# Tuning a nanobody against a bacterial rhodanese domain

The target is a rhodanese domain protein from Lachnoclostridium phytofermentans, and the binder is a 125-residue nanobody.

Target sequence: MYFEGVRLDEISRYIDRKDAIIVDLRKKEDYDKGHIPNAVSVPYTSSEELAEKVRYFKVIILYCYRGNLSMLAARDLSGIQGKVYHICGGIHAYPYRLER

Starting nanobody: QVQLQESGGGLVQPGGSLRLSCAASGFLIYYAPMGWFRQAPGKEREFVAASDQIRDKTNYADSVKGRFTISTDNAKNTVYLQMNSLNSGDTAVYYCAAVVGNTRYVRDRGAYDYWGQGTQVTVSS

Modelled complex:
């Protein structure tokens, strides 16, 4: 399985890419309070559920609160063709305006 | 090969209802934002409604909010527009459209890559 960390200043390249999906692994309640622009809420339960949501995207960017869960989720994700990244430092380190 | 086929247009009296259907092939509508647009004679094509299933979001133009409902049937790969309380301002050709992948600009016709042929809706007194 392939995955990398993505730097905070690189995230904007992916927000509006049609072939990319940004996935918020936090609780739905925290997503509703503010999330990275265009992110999808997929509170982490299993790699199988996550894989189904992201299966047809060429670039998948995972994040959580601080990065640990999203790194483990990226490592465990299988059965997809896209490139998997995670956001180093999670949403806690994200310094830009959030969406609701 | 992506195709969108609208159906369900017709003539209806003011206050009446119609349901438009858009059968999609060549892609799965679950993964693609789907939109409805309309064009009245002499006017530009305008946004009506959109469904983004991955984000569990729907969007409506202010002029149709509360009267129109967009919905989907993934098993039939079909998008619907239920139109209630129709008035003469709703008379137009209605187009189904799809985005190749993600966008947060579902209201912008420029975001949509595929379009159906359109179906005429006429509200007559």
């Amino acid at each position: 399985m392939y995955f990398e960390g993505v730097r905070l200043d690189e995230i904007s390249r992916y927000i509006d890419r049609k072939d990319a999906i940004i996935v918020d692994l936090r609780k739905k309640e925290d997503y509703d309070k503010g999330h990275i622009p265009n992110a999808v809420s997929v509170p982490y339960t299993s790699s199988e559920e996550l894989a189904e949501k992201v299966r047809y995207f060429k670039v998948i960017i995972l994040y959580c609160y601080r990065g640990n869960l999203s790194m483990l989720a990226a490592r465990d994700l299988s059965g997809i063709q896209g490139k998997v990244y995670h956001i180093c430092g999670g949403i806690h380190a994200y310094p830009y305006r959030l969406e609701r | 090969q992506v195709q969108l086929q609208e159906s369900g247009g017709g003539l209806v009296q003011p206050g009446g209802s119609l349901r438009l259907s858009c059968a999609a092939s060549g892609f799965l509508i679950y993964y693609a934002p789907m939109g409805w647009f309309r064009q009245a004679p002499g006017k530009e094509r305008e946004f009506v409604a959109a469904s983004d299933q991955i984000r569990d979001k729907t969007n409506y133009a202010d002029s149709v909010k509360g009267r129109f409902t967009i919905s989907t049937d993934n098993a039939k790969n079909t998008v619907y527009l239920q139109m209630n309380s129709l008035n003469s301002g709703d008379t137009a050709v209605y187009y189904c459209a799809a985005v190749v992948g993600n966008t947060r600009y579902v209201r912008d016709r420029g975001a949509y890559d595929y379009w159906g042929q359109g179906t005429q809706v006429t509200v007559s007194s």

All the structures and binding outcomes here come from computer prediction, not from measurement. Residues are numbered sequentially along each chain, without an antibody numbering scheme.

The starting design touches the target with all three CDR loops. In CDR1, Leu28 and Tyr31 lie against the target's Tyr56, while Tyr30 and Tyr31 hydrogen-bond to its Lys53 and Glu52 backbone, respectively. In CDR2, Ile54 and Arg55 rest on the target's Val40, and Arg55 also bonds to its Asn38.

CDR3 surrounds the target's Lys18 with Val99, Asn102, Ala111 and Asp113, and Asn102 also reaches the target's Ala20 and Phe57. Nearby, the binder's Arg104 and Tyr105 meet the target's Asp16, with Arg104 extending to Ile15, Asn38 and Glu99.

Each mutant is built on the best design so far and compared with it. Replacements are always in the nanobody.

## 1. Arg55Lys

Arg55Lys is a probable improvement in binding. In CDR2, arginine hydrogen-bonds to the target's Asn38, including its backbone, and lies against Asn38 and Val40. Lysine gives up the backbone bond but keeps the rest, while the binder's Arg104 slips off the target's Ile15.

These losses don't explain a gain, though the slimmer lysine tip may be easier to accommodate. Lys55 is carried forward.

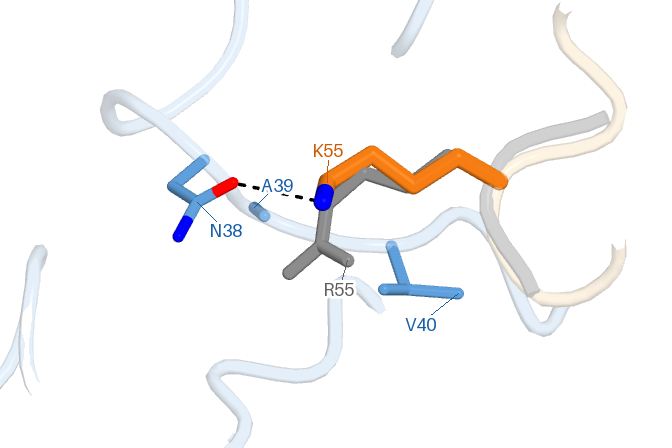
Arg55Lys beside the target's Asn38, Ala39 and Val40, with the old side chain gray, the new one orange and target residues blue. Only one of the repeated predictions is pictured each time, with dashes for its possible hydrogen bonds; the description keeps to bonds found in a majority of the models.

## 2. Asp113Glu

Asp113Glu is predicted to underperform the best design so far by a wide margin. The CDR3 aspartate forms a salt bridge with the target's Lys18, and with glutamate the nanobody has no reliable placement on the target. The charge is the same, so reach is the likely problem: an extra methylene may push the carboxylate out of position. Asp113 stays.

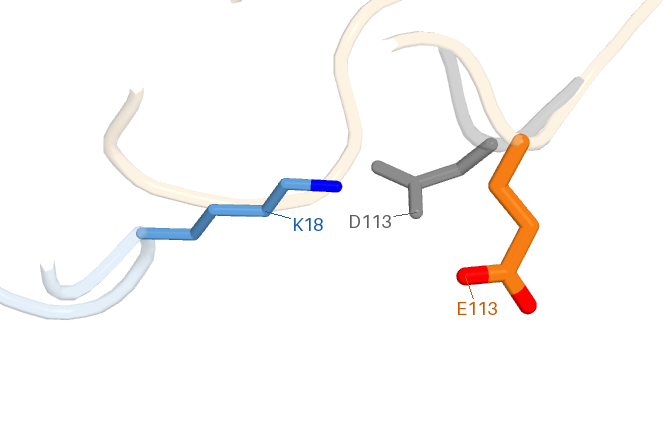
Asp113Glu laid onto the earlier design's pose, with the target's Lys18.

## 3. Tyr105Arg

With Tyr105Arg, modelled binding is much weaker. The CDR3 tyrosine lies against the target's Asp16. A positive charge might seem a natural partner for that acid, yet arginine makes no lasting contact with the target. The flat ring probably offers a fit that a flexible chain cannot reproduce, and Tyr105 is kept.

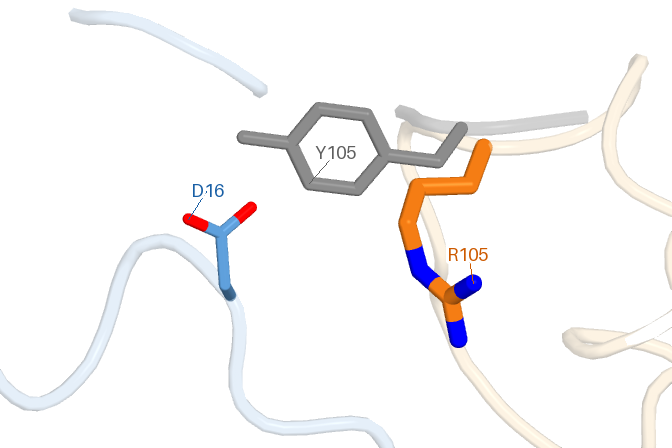
Tyr105Arg near the target's Asp16.

## 4. Tyr30Phe

The predicted outcome for Tyr30Phe is a wash. This CDR1 tyrosine hydrogen-bonds to the target's Lys53, whereas phenylalanine, lacking the hydroxyl, simply rests against it. Lysine has a long hydrocarbon stem, and contact with a ring may make up for the missing bond. With nothing gained, Tyr30 remains.

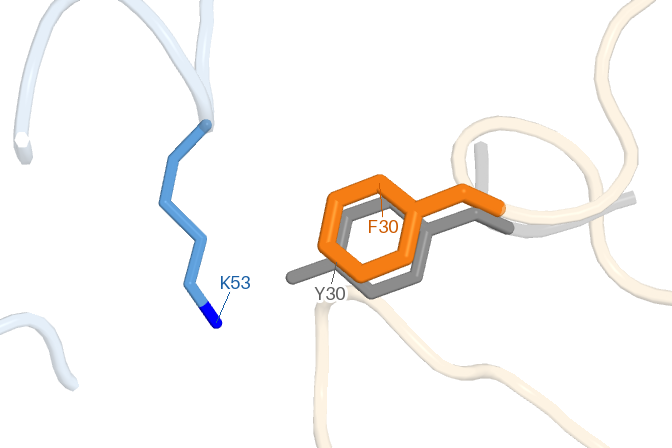
Tyr30Phe next to the target's Lys53.

## 5. Ile54Gln

Ile54Gln is expected to leave the nanobody far less able to bind. In the best design so far, this CDR2 isoleucine nestles against the target's Val40 and Lys53. The glutamine mutant settles into no convincing pose. A polar amide is presumably a poor match for the greasy surface around Val40, where it would shed water with little in return. The replacement is dropped.

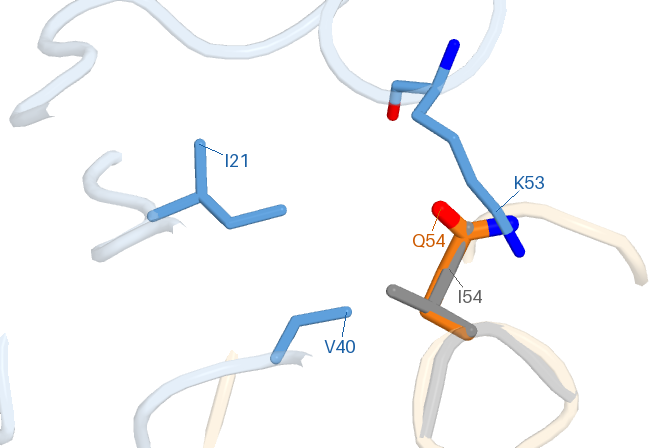
Ile54Gln superimposed on the earlier design's pose, with the target's Ile21, Val40 and Lys53.

## 6. Lys55Trp/Arg104Ala/Tyr105Phe

Lys55Trp/Arg104Ala/Tyr105Phe brings a large decrease in predicted binding. Beforehand, Lys55 bonds to the target's Asn38, Arg104 forms salt bridges with its Asp16 and Glu99, and Tyr105 leans on Asp16. Afterwards, the complex cannot be placed with any certainty.

The mutant adds bulk in CDR2, removes positive charges and deletes a hydroxyl all at once, so this result alone cannot assign blame. None of the replacements is kept.

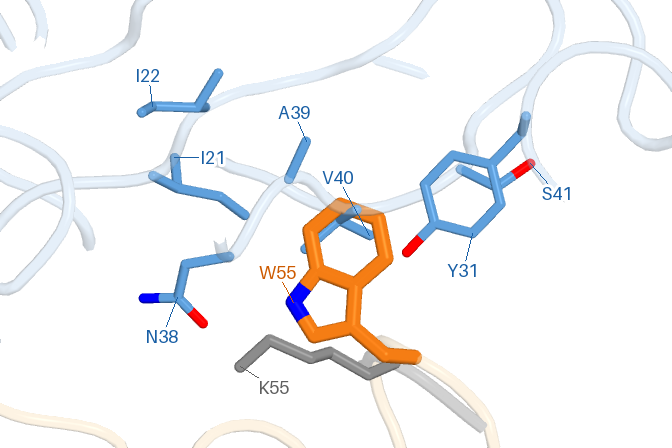
Lys55Trp laid onto the earlier design's pose, among target residues including Ile21, Asn38, Ala39 and Val40.

## 7. Arg104Ala

Arg104Ala on its own is a probable, and severe, impairment. Arginine links the target's Asp16 and Glu99 while lying against Asn38. Alanine has neither the length nor the charge for that job, and again no dependable pose emerges.

This replacement is enough to account for the previous mutant's result, which leaves the separate effects of Trp55 and Phe105 unknown. Arg104 stays.

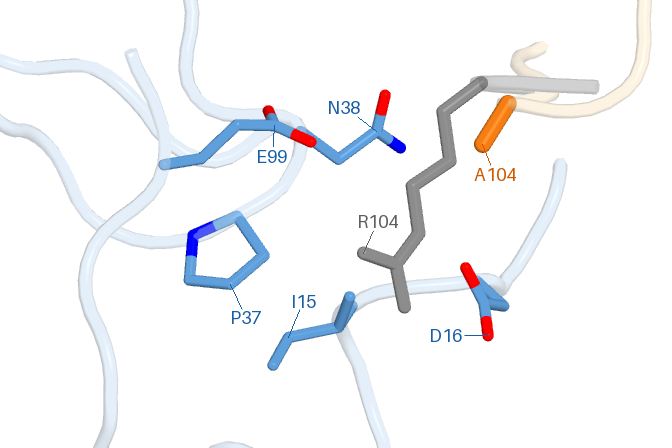
Arg104Ala with the target's Ile15, Asp16, Pro37, Asn38 and Glu99.

## 8. Ile54Leu

Ile54Leu is predicted to outperform the best design so far. Leucine holds on to the target's Val40 and trades contact with Lys53 for contact with Phe57. Meanwhile, the binder's Tyr30 and Tyr31 close in against Lys53.

Leucine is as hydrophobic as isoleucine but branches farther from the backbone, which may suit the space between Val40 and Phe57. Together with the glutamine result, this suggests a site that favors nonpolar side chains and is sensitive to their shape. Leu54 is carried forward.

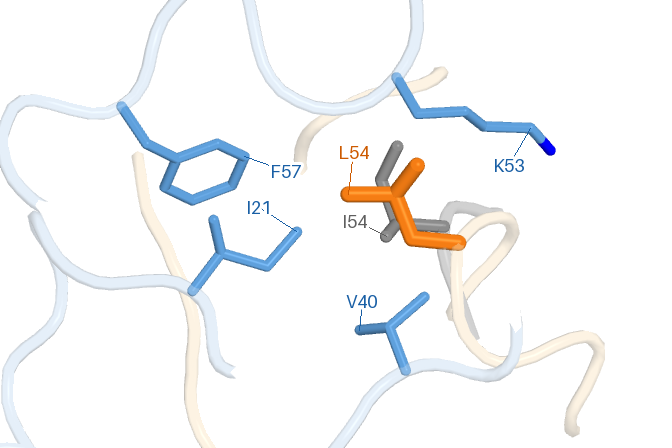
Ile54Leu amid the target's Ile21, Val40, Lys53 and Phe57.

## 9. Thr103Ser

Thr103Ser gives essentially equivalent modelled binding. Threonine only grazes the target's Asn38 from CDR3, and serine does the same. The methyl group that distinguishes them seems to contribute little, so Thr103 is retained.

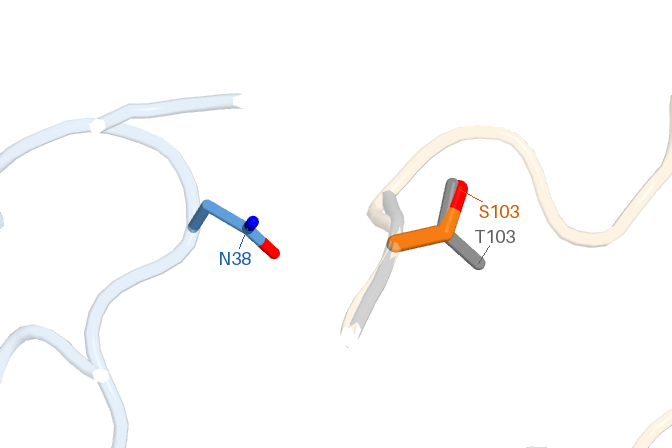
Thr103Ser near the target's Asn38.

## 10. Gly110Ser

For Gly110Ser, the computed result is neither a gain nor a loss. This CDR3 position makes no consistent contact with the target as either residue. Replacing a glycine can strain a loop, but this one appears to accept a small side chain. Gly110 remains.

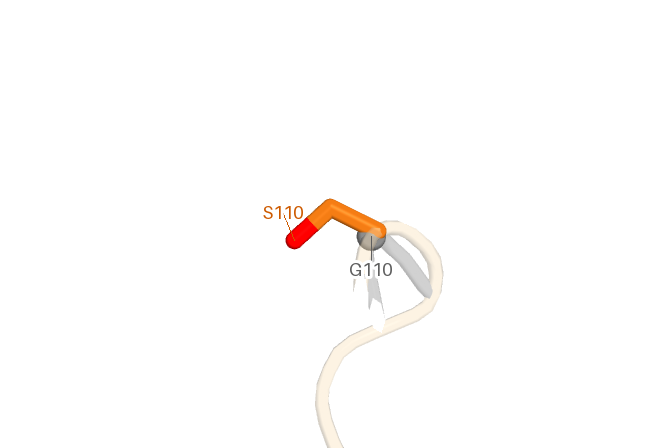
Gly110Ser, with no target residue close enough to be drawn.

## 11. Leu28Ile/Val100Asp/Thr103Ser

Leu28Ile/Val100Asp/Thr103Ser is expected to leave the nanobody better able to bind. The contacts hardly change: in CDR1, Ile28 lies on the target's Tyr56 as leucine did, and in CDR3, Asp100 and Ser103 only brush its Lys18 and Asn38, like their predecessors.

The contacts therefore don't explain the gain. Thr103Ser made little difference alone, but the other two replacements have not been separated, and none can be given the credit. All three are carried forward.

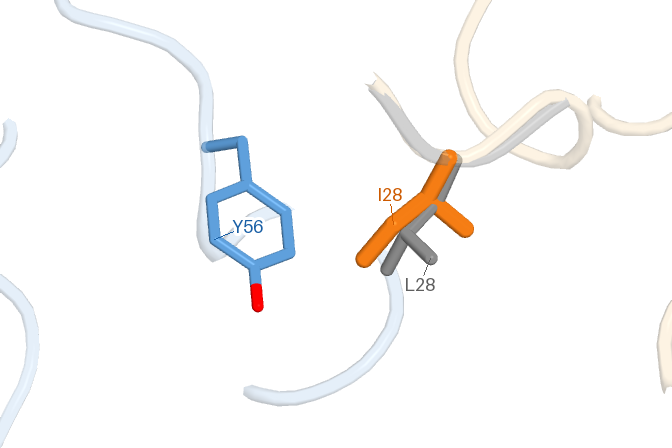
Leu28Ile against the target's Tyr56.

## 12. Lys55Leu

Predicted binding drops sharply with Lys55Leu. Lysine lies along the target's Asn38 and Val40 and hydrogen-bonds to Asn38, while the leucine mutant finds no trustworthy pose. Leucine could offer a nonpolar surface to Val40, but its side chain cannot donate a hydrogen bond. Since arginine also made this contact, the site probably favors a long side chain with a polar, positive tip. Lys55 stays.

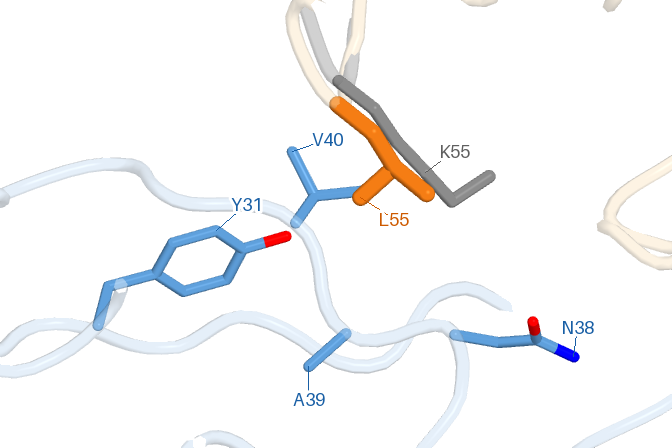
Lys55Leu placed on the earlier design's pose, with the target's Tyr31, Asn38, Ala39 and Val40.

## 13. Ile28His

Ile28His is a probable wash. Histidine keeps isoleucine's contact with the target's Tyr56 and adds a hydrogen bond to it. An extra bond need not help, since polar groups must give up bonds to water to form it. Leucine, isoleucine and histidine all manage to rest on Tyr56, suggesting a tolerant spot. Ile28 is kept.

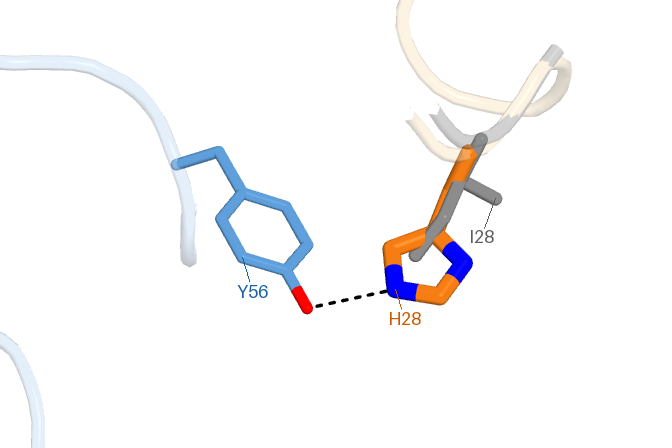
Ile28His beside the target's Tyr56.

## 14. Arg104His

Arg104His is predicted to fall short of the best design so far. Histidine still lies against the target's Asn38 and hydrogen-bonds to Glu99, but the salt bridges to Asp16 and Glu99 are gone.

The loss is milder than with alanine. Shorter than arginine and mostly neutral, histidine seems able to do only part of the job between these acids. Arg104 remains.

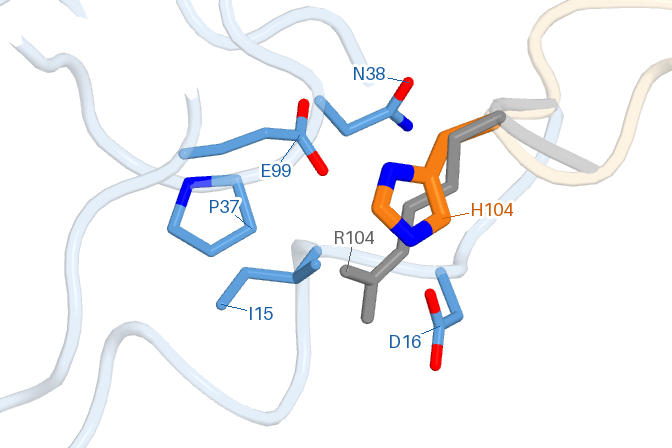
Arg104His with the target's Ile15, Asp16, Pro37, Asn38 and Glu99.

## 15. Asp100Arg

With Asp100Arg, modelled binding is about the same. Both side chains make only glancing contact with the target's Lys18. Reversing the charge has little effect, which argues against attraction between Asp100 and Lys18 as the source of the gain in mutant 11. Asp100 stays.

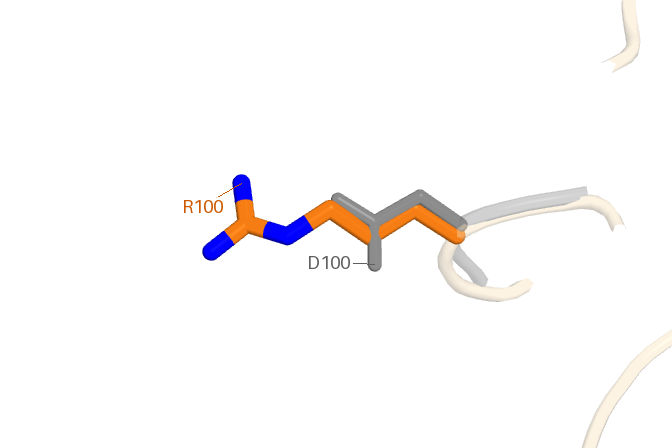
Asp100Arg, with no target residue near enough to be shown.

## 16. Val99Tyr

The predicted outcome for Val99Tyr is a heavy loss. Valine sits against the target's Lys18, and so does tyrosine, so the contacts alone don't reveal the cause. The much larger ring may crowd the CDR3 residues that hold Lys18, or alter the loop's shape. Val99 is kept.

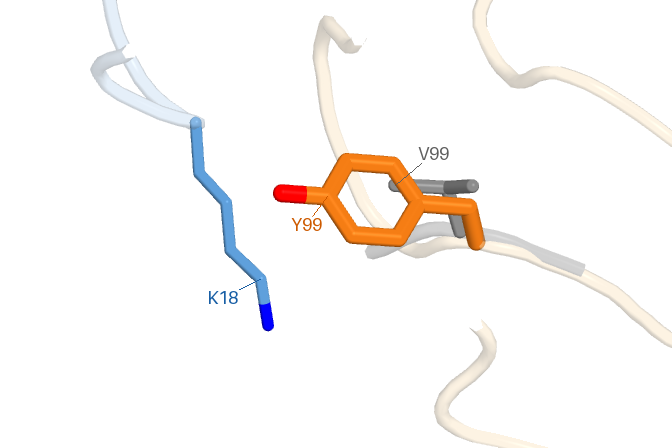
Val99Tyr against the target's Lys18.

## 17. Tyr105Ser

Tyr105Ser is expected to leave the nanobody less able to bind. In the best design so far, tyrosine both rests on the target's Asp16 and hydrogen-bonds to it. Serine has a hydroxyl too, but makes no sustained contact, and the binder's Asn102 also loses touch with the target's Phe57.

As with arginine, the result points to the ring, which probably supplies surface and reach and may help steady CDR3. Tyr105 stays.

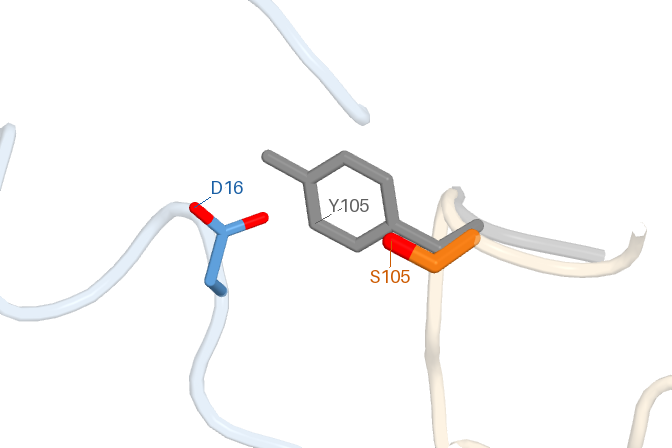
Tyr105Ser near the target's Asp16.

## The final design

The best design overall is mutant 11, which differs from the start by Leu28Ile/Ile54Leu/Arg55Lys/Val100Asp/Thr103Ser. Its predicted binding is far better than the starting design's, and its interface is modelled with confidence.

Final nanobody: QVQLQESGGGLVQPGGSLRLSCAASGFIIYYAPMGWFRQAPGKEREFVAASDQLKDKTNYADSVKGRFTISTDNAKNTVYLQMNSLNSGDTAVYYCAAVDGNSRYVRDRGAYDYWGQGTQVTVSS

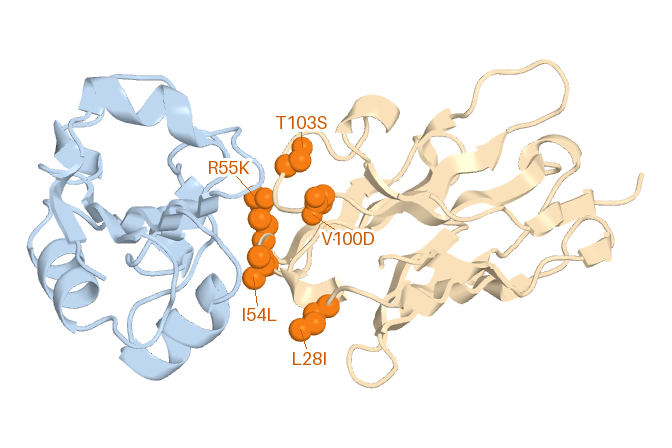
The whole final complex, with the target pale blue, the binder pale orange and the side chains that differ from the start as orange spheres.

## What this target wants from a binder

In CDR3, the predictions favor a close fit around the target's Lys18: a short acid at binder position 113 and a compact valine at 99. Asn102 and Ala111 add backbone hydrogen bonds to that lysine, though neither was varied. The target's Asp16 and Glu99 are best served by arginine at 104, with tyrosine at 105 lying against Asp16.

In CDR2, the predictions favor leucine at 54, against the target's Val40 and Phe57, and a long hydrogen-bond donor at 55, preferably lysine, for its Asn38. CDR1 covers the target's Glu52, Lys53 and Tyr56, with the unvaried Tyr31 touching all three, either tyrosine or phenylalanine at 30, and some freedom at 28. Binder positions 100, 103 and 110 tolerate the replacements tried.

The changes to avoid, going by these predictions, are a longer acid at 113, a bulky ring at 99, loss of the long positive side chain at 104, loss of the ring at 105, a polar amide at 54 and a purely hydrophobic side chain at 55.